Substitutions in a nanobody against a Veronia Nudix hydrolase domain-containing protein

The target was a Nudix hydrolase domain-containing protein from Veronia: MIDQTKLKERKLKVCPVVSREMNGETEVLAFCHPLAGKQLVKGTIEIAESPSDAAIRELYEESGVTVIGAPRFLCHWHAVHQNQEWYFYHCQTEKLVGSWQHFTNDDGGHHFAFFWHRLKQLPDSDWHPVFRDALAEIAKHF

The starting nanobody, numbered sequentially rather than by an antibody scheme, was: DVQLQASGGGSVQAGGSLRLSCVASQNVSRFGIMGWYRQVPGSQRERVALITNGGTIYAGSVEGRFTISRDNAKNSIYLQMNNLKPEDSAVYYCRAYGKGSYWGQGTQVTVSS

The two are predicted to dock like this:
Amino acid sequence: MIDQTKLKERKLKVCPVVSREMNGETEVLAFCHPLAGKQLVKGTIEIAESPSDAAIRELYEESGVTVIGAPRFLCHWHAVHQNQEWYFYHCQTEKLVGSWQHFTNDDGGHHFAFFWHRLKQLPDSDWHPVFRDALAEIAKHF
Amino acid sequence: DVQLQASGGGSVQAGGSLRLSCVASQNVSRFGIMGWYRQVPGSQRERVALITNGGTIYAGSVEGRFTISRDNAKNSIYLQMNNLKPEDSAVYYCRAYGKGSYWGQGTQVTVSS
């Protein structure tokens, strides 16, 4: 059951996870925000929207990537930072290139620079702490 | 801004068929994801079918009975609904994904036993 209070407070988040295998290692899709550093795709679950639908929407809006099947639920995680609840979904996609840029209108418009993060690699200090913790949660499912 | 116009709803007996249409005010090829949702009173809208550049996604309850398609020349998507069941009765909405979500007005589908 989705927490209706946190839904109305915009504290329910979805994190669509896109993965690939490269040289025997699992990598996940990430991006560089030009002002805020390295992040994962994440967004607010809207009123009257399932977490699975939010994953499809946020992935498309922030990266331009479309899914090719229904997202698979990975886990629910309480992020102590800002008291948020995160829902992780694995999203199947067509084969993607190693990097690209995607324009978004957030904060007056930015180009997000997409790259692949190797899950066994410890995230460096260019990652905001909440995303370092999110990567640790994702790694439990690969 | 994008306007979506859904049509094709109506009443049928169980086992019947209906075809829903959704015409967009802009080229449907501009949207990477479009689809159909449905809602019964008191419930959230649920995904029925999506069409993406990579394929189609169906709710388990409609797979094999419903088919989504896109016609770029007519700026439209369609939902062919076969072997309708009373459980399929709902208001059906079309949706396009872009800078946010764009919804059409609903079209009522009523399936009687």

All structures and outcomes here were predicted by computation and judged at the modelled interface, not measured.

The first mutant changed glycine 54 to arginine in CDR2 and tyrosine 97 to isoleucine in CDR3, and it ranked higher than the starting nanobody, which had no reliable placement on the target. Arg54 lay against target Thr66 and formed a salt bridge with target Glu94, while Ile97 packed against target Arg57 and Tyr60. Either the charge pair or the compact hydrophobic side chain could have helped. Both were kept, and this design became the reference.

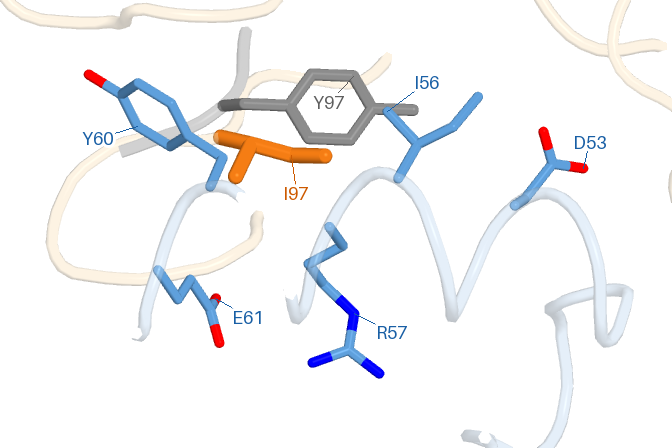
Tyrosine 97 to isoleucine, with the old side chain gray, the new one orange, and target Asp53, Ile56, Arg57, Tyr60 and Glu61 blue. Here and below, any dashes link polar atoms that lie close in one sampled model; the discussion ignores those that don't recur across predictions.

Changing arginine 54 to asparagine and isoleucine 97 to methionine was predicted to weaken binding. The nanobody no longer docked convincingly. Asparagine cannot form the salt bridge to target Glu94, and methionine is more flexible than isoleucine, but their effects could not be separated.

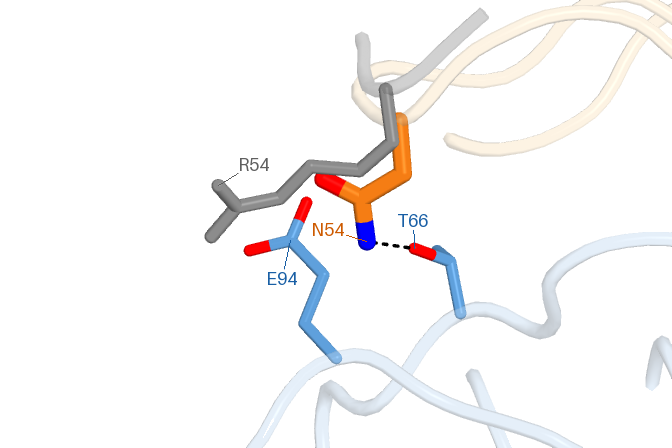
Arginine 54 to asparagine, beside target Thr66 and Glu94.

Isoleucine 33 to leucine, in CDR1, ranked far lower. Ile33 had rested on target Tyr60, and its isomer left no dependable pose. Hydrophobicity hardly changed, so the position of the branch probably mattered.

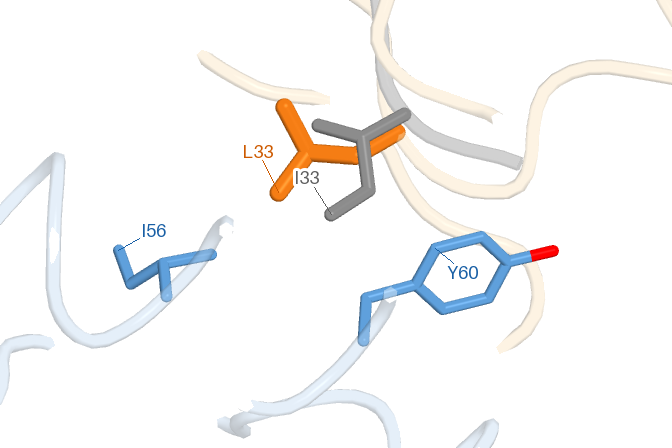
Isoleucine 33 to leucine, near target Ile56 and Tyr60.

With glycine 32 to serine in CDR1 and isoleucine 97 to proline, the modelled interface deteriorated sharply. Gly32 had only grazed target Tyr60, whereas Ile97 had packed against it and target Arg57. Proline may have unsettled the pose by constraining CDR3, though the serine could share the blame.

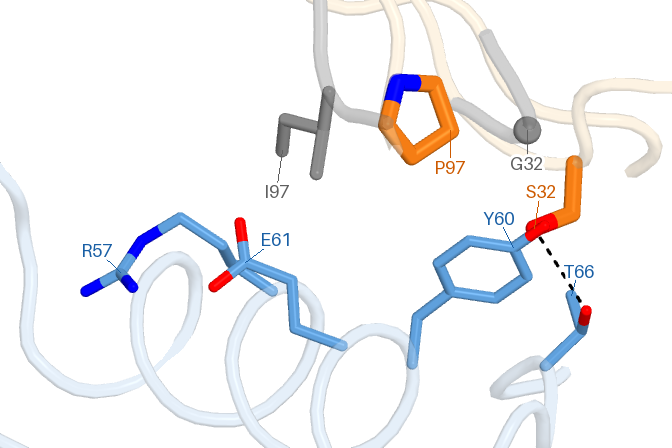
Isoleucine 97 to proline and glycine 32 to serine, with target Arg57, Tyr60, Glu61 and Thr66.

Serine 101 to glycine, in CDR3, came out far behind in the prediction. Ser101 had made only glancing contact with target Arg57 and Glu61, too little to explain why the docking became uncertain. Glycine may have loosened the loop.

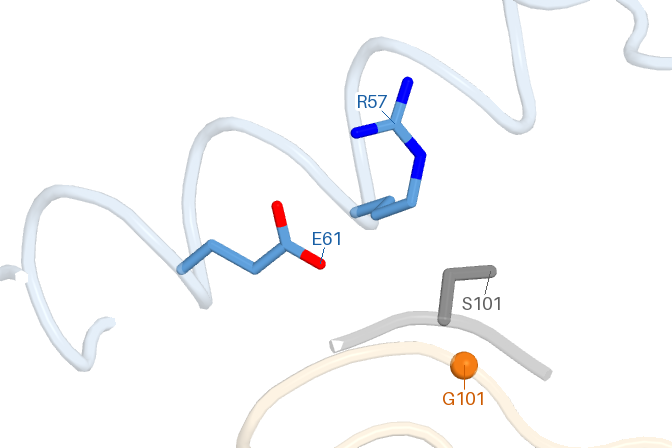
Serine 101 to glycine, beside target Arg57 and Glu61.

The next mutant combined isoleucine 33 to tryptophan with isoleucine 97 to glutamine and ranked much lower. Both isoleucines had leaned on target Tyr60, and no convincing pose survived their replacement. Bulk at one position, polarity at the other, or both could have spoiled the packing around that ring.

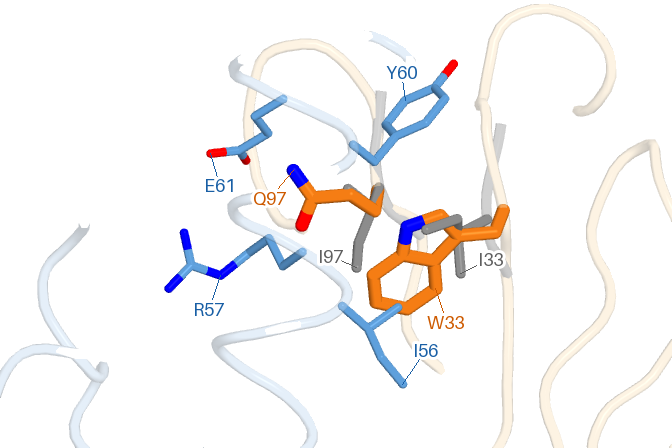
Isoleucine 33 to tryptophan and isoleucine 97 to glutamine, laid onto the reference pose with target Ile56, Arg57, Tyr60 and Glu61.

Two CDR3 substitutions, glycine 98 to threonine and glycine 100 to leucine, were together predicted to weaken binding greatly. Gly98 had brushed target Tyr60 and Glu61, and Gly100 only the latter. The mutant could not be placed reliably, perhaps because the loop needed glycine's small size or backbone freedom.

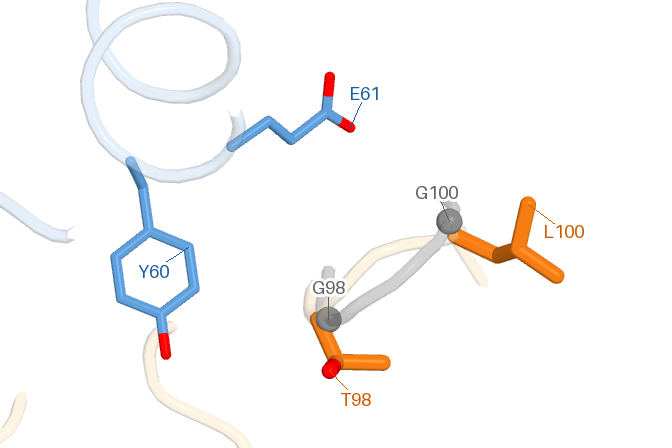
Glycine 98 to threonine and glycine 100 to leucine, near target Tyr60 and Glu61.

Arginine 30 to serine, in CDR1, came out ahead in the prediction. Neither side chain made a persistent contact with the target, so local contacts did not explain the gain. Elsewhere, framework Tyr37 acquired a hydrogen bond to target Asp53, which suggested an indirect adjustment of the pose. Ser30 joined Arg54 and Ile97 in the new reference.

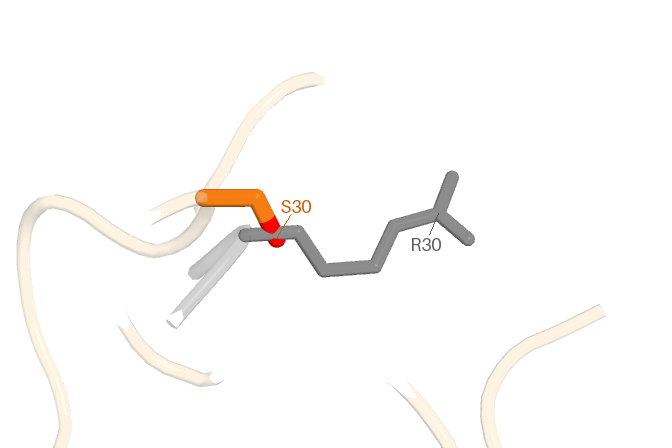
Arginine 30 to serine, with no target residue close enough to draw.

Glycine 32 to valine with serine 101 to tyrosine ranked far below this reference, in which the Gly32 backbone hydrogen-bonded to target Tyr60 and Ser101 sat against target Arg57. The mutant had no settled pose. Either larger side chain might have crowded these close approaches.

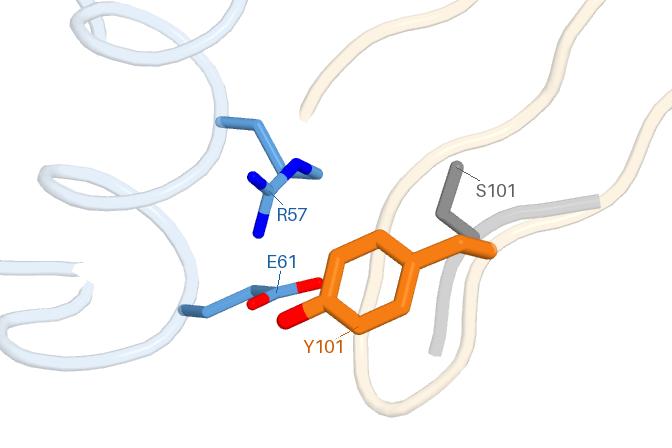
Serine 101 to tyrosine, laid onto the reference pose beside target Arg57 and Glu61.

When isoleucine 33 to tyrosine was paired with serine 101 to asparagine, the modelled interface deteriorated severely. The original residues had packed against target Tyr60 and Thr66 and against target Arg57, respectively, and the replacements gave no trustworthy placement. Each position had already proved sensitive alone, so either could have been responsible.

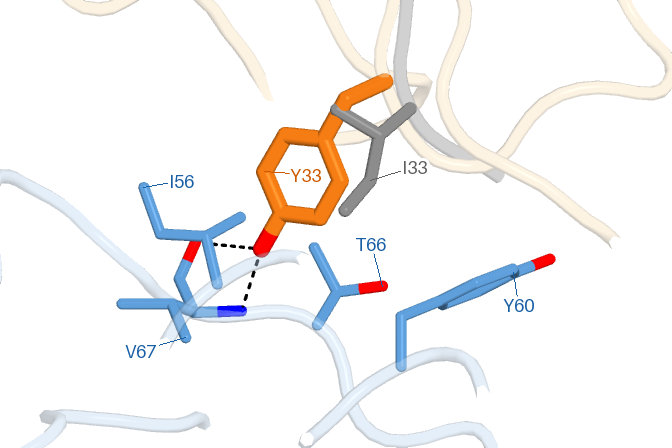
Isoleucine 33 to tyrosine, among target Ile56, Tyr60, Thr66 and Val67.

Glycine 98 to phenylalanine fell far behind in the prediction. Light contact with target Tyr60 and Glu61 gave way to an uncertain pose. Although that tyrosine offered a potential aromatic partner, the loop apparently could not accommodate a ring here.

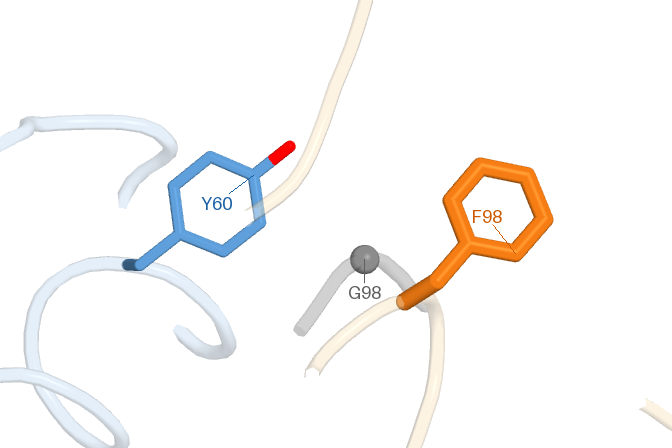
Glycine 98 to phenylalanine, beside target Tyr60.

A mutant carrying glycine 32 to serine and glycine 98 to serine ranked much lower. Both glycines had bordered target Tyr60, Gly32 through its backbone hydrogen bond, and the docking was no longer reliable. Even a small side chain seemed too much for at least one site.

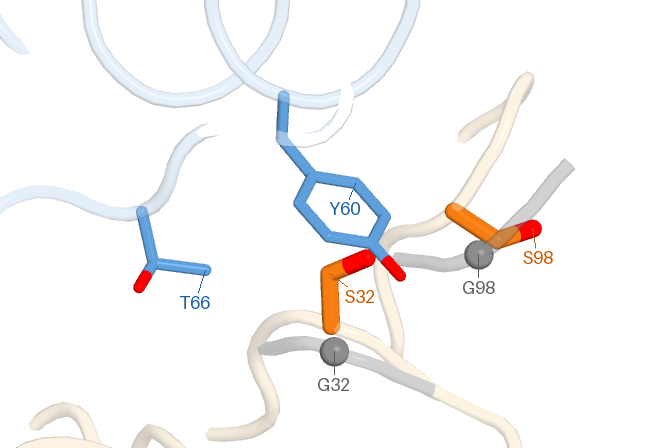
Glycines 32 and 98 to serine, laid onto the reference pose with target Tyr60 and Thr66.

Isoleucine 57 to asparagine in CDR2, together with glycine 98 to leucine, was predicted to weaken binding substantially. Ile57 had covered target Ile68 and Gly69, a patch where a polar amide would probably fit poorly. However, replacing Gly98 next to target Tyr60 might by itself have cost the pose.

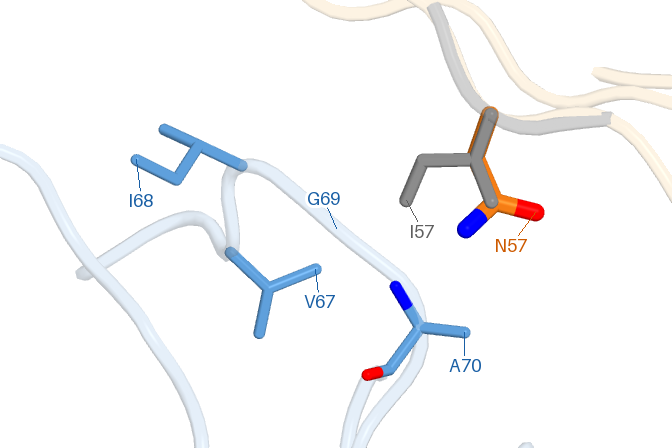
Isoleucine 57 to asparagine, laid onto the reference pose near target Val67, Ile68, Gly69 and Ala70.

The modelled interface deteriorated greatly with leucine 50 to glycine, in CDR2. Leu50 had made a hydrophobic contact with target Ile56, and without it the nanobody had no clear placement. Removing the side chain probably left a gap and may also have loosened the backbone.

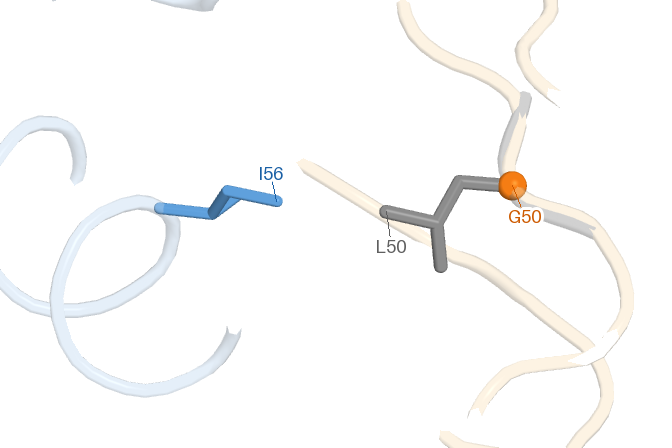
Leucine 50 to glycine, laid onto the reference pose beside target Ile56.

Isoleucine 57 to valine ranked far lower. Valine keeps the branching and is only one carbon smaller, yet the packing against target Ile68 and Gly69 gave way to an unreliable pose. The position seemed to need reach as well as hydrophobicity.

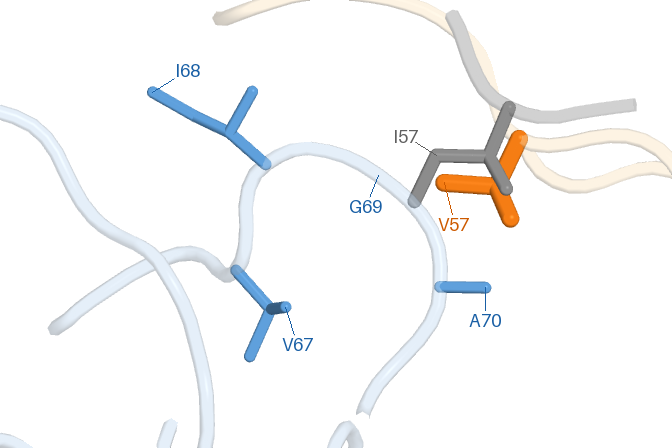
Isoleucine 57 to valine, near target Val67, Ile68, Gly69 and Ala70.

For glycine 98 to glutamine, the prediction was much weaker binding. A flexible polar side chain at the edge of target Tyr60 and Glu61 left the docking uncertain, as phenylalanine had. That pointed to a need for glycine itself, whether for space or for loop geometry.

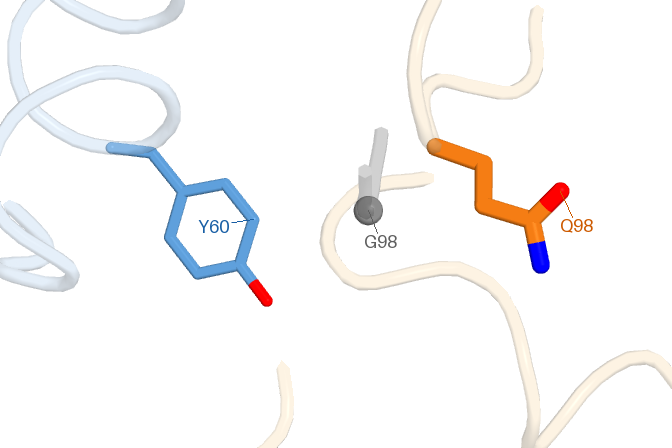
Glycine 98 to glutamine, beside target Tyr60.

Glycine 32 to threonine with arginine 95 to tyrosine, in CDR3, came out far behind in the prediction. Arg95 had formed a salt bridge with target Glu49 while lying near the like charge of target Arg57. Tyrosine removed both the attraction and the possible repulsion, and no dependable pose remained. The lost bridge was a plausible cause, but so was replacing Gly32 beside target Tyr60.

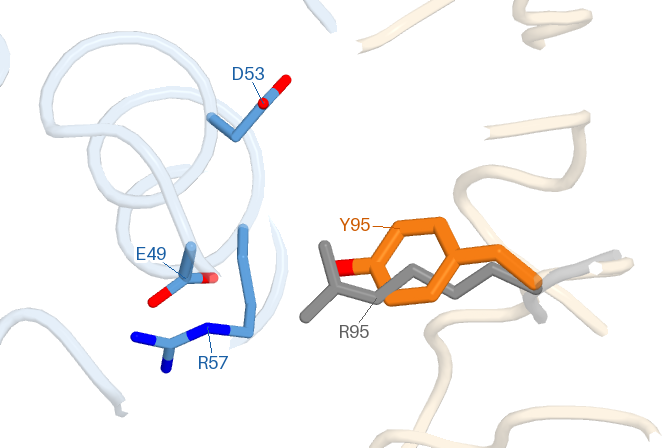
Arginine 95 to tyrosine, laid onto the reference pose with target Glu49, Asp53 and Arg57.

With arginine 54 to leucine and isoleucine 57 to phenylalanine, the modelled interface improved. Leu54 traded the salt bridge to target Glu94 for packing against target Thr66 and Ile68, and Phe57 retained the contacts with target Ile68 and Gly69. Elsewhere, framework Trp103 came to rest on target Ala48, and Gly32 lost its backbone hydrogen bond to target Tyr60. Fuller hydrophobic cover around target Ile68 may have outweighed the lost polar contacts, although neither substitution was tested alone. Both were kept.

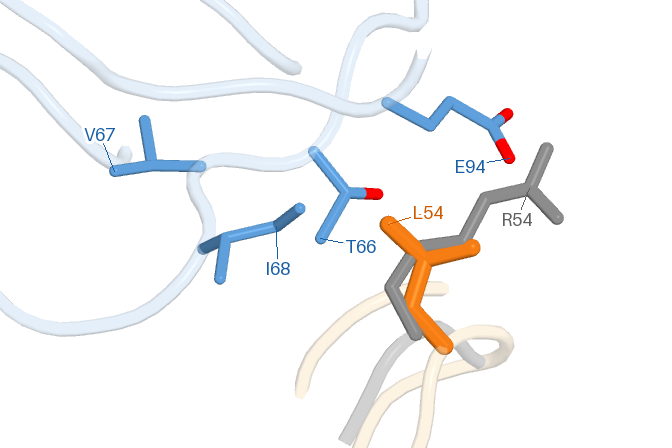
Arginine 54 to leucine, among target Thr66, Val67, Ile68 and Glu94.

That mutant was the best design overall, differing from the start by Ser30, Leu54, Phe57 and Ile97. It ranked far higher than the starting nanobody, with moderate confidence in its predicted interface. Its sequence was: DVQLQASGGGSVQAGGSLRLSCVASQNVSSFGIMGWYRQVPGSQRERVALITNLGTFYAGSVEGRFTISRDNAKNSIYLQMNNLKPEDSAVYYCRAIGKGSYWGQGTQVTVSS

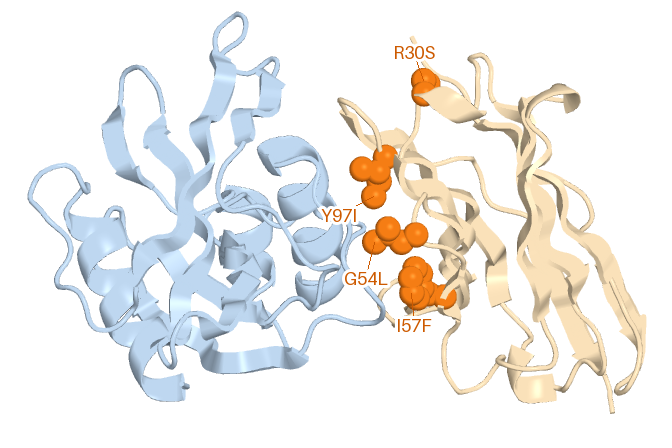
The whole final complex, with the target pale blue, the binder pale orange and the side chains that differ from the start as orange spheres.

The predictions favored hydrophobic packing on two parts of this target. On the helix bearing target Arg57 and Tyr60, they favored isoleucines at binder positions 33 and 97, with a small Ser101 alongside. On the target loop from Thr66 to Gly69, they favored the sizeable nonpolar pair Leu54 and Phe57, while binder Thr52 packed against target Thr66 and binder Asn53 hydrogen-bonded to it. Positive side chains met the target's acids, with binder Arg95 bridging to target Glu49 and framework Arg47 to target Asp53, although the bridge to target Glu94 proved replaceable. Framework Tyr37, Gln44, Arg45 and Trp103 added packing but were never varied, and away from the contacts serine was preferred to arginine at binder position 30.

The predictions argued against putting a side chain on binder Gly98, reshaping Ile33, shortening residue 57, or cutting Leu50 or Ser101 back to glycine. Replacing binder Gly32, Arg95, Ile97 or Gly100 also went with lower rankings, but only in double mutants, so those cautions were less certain.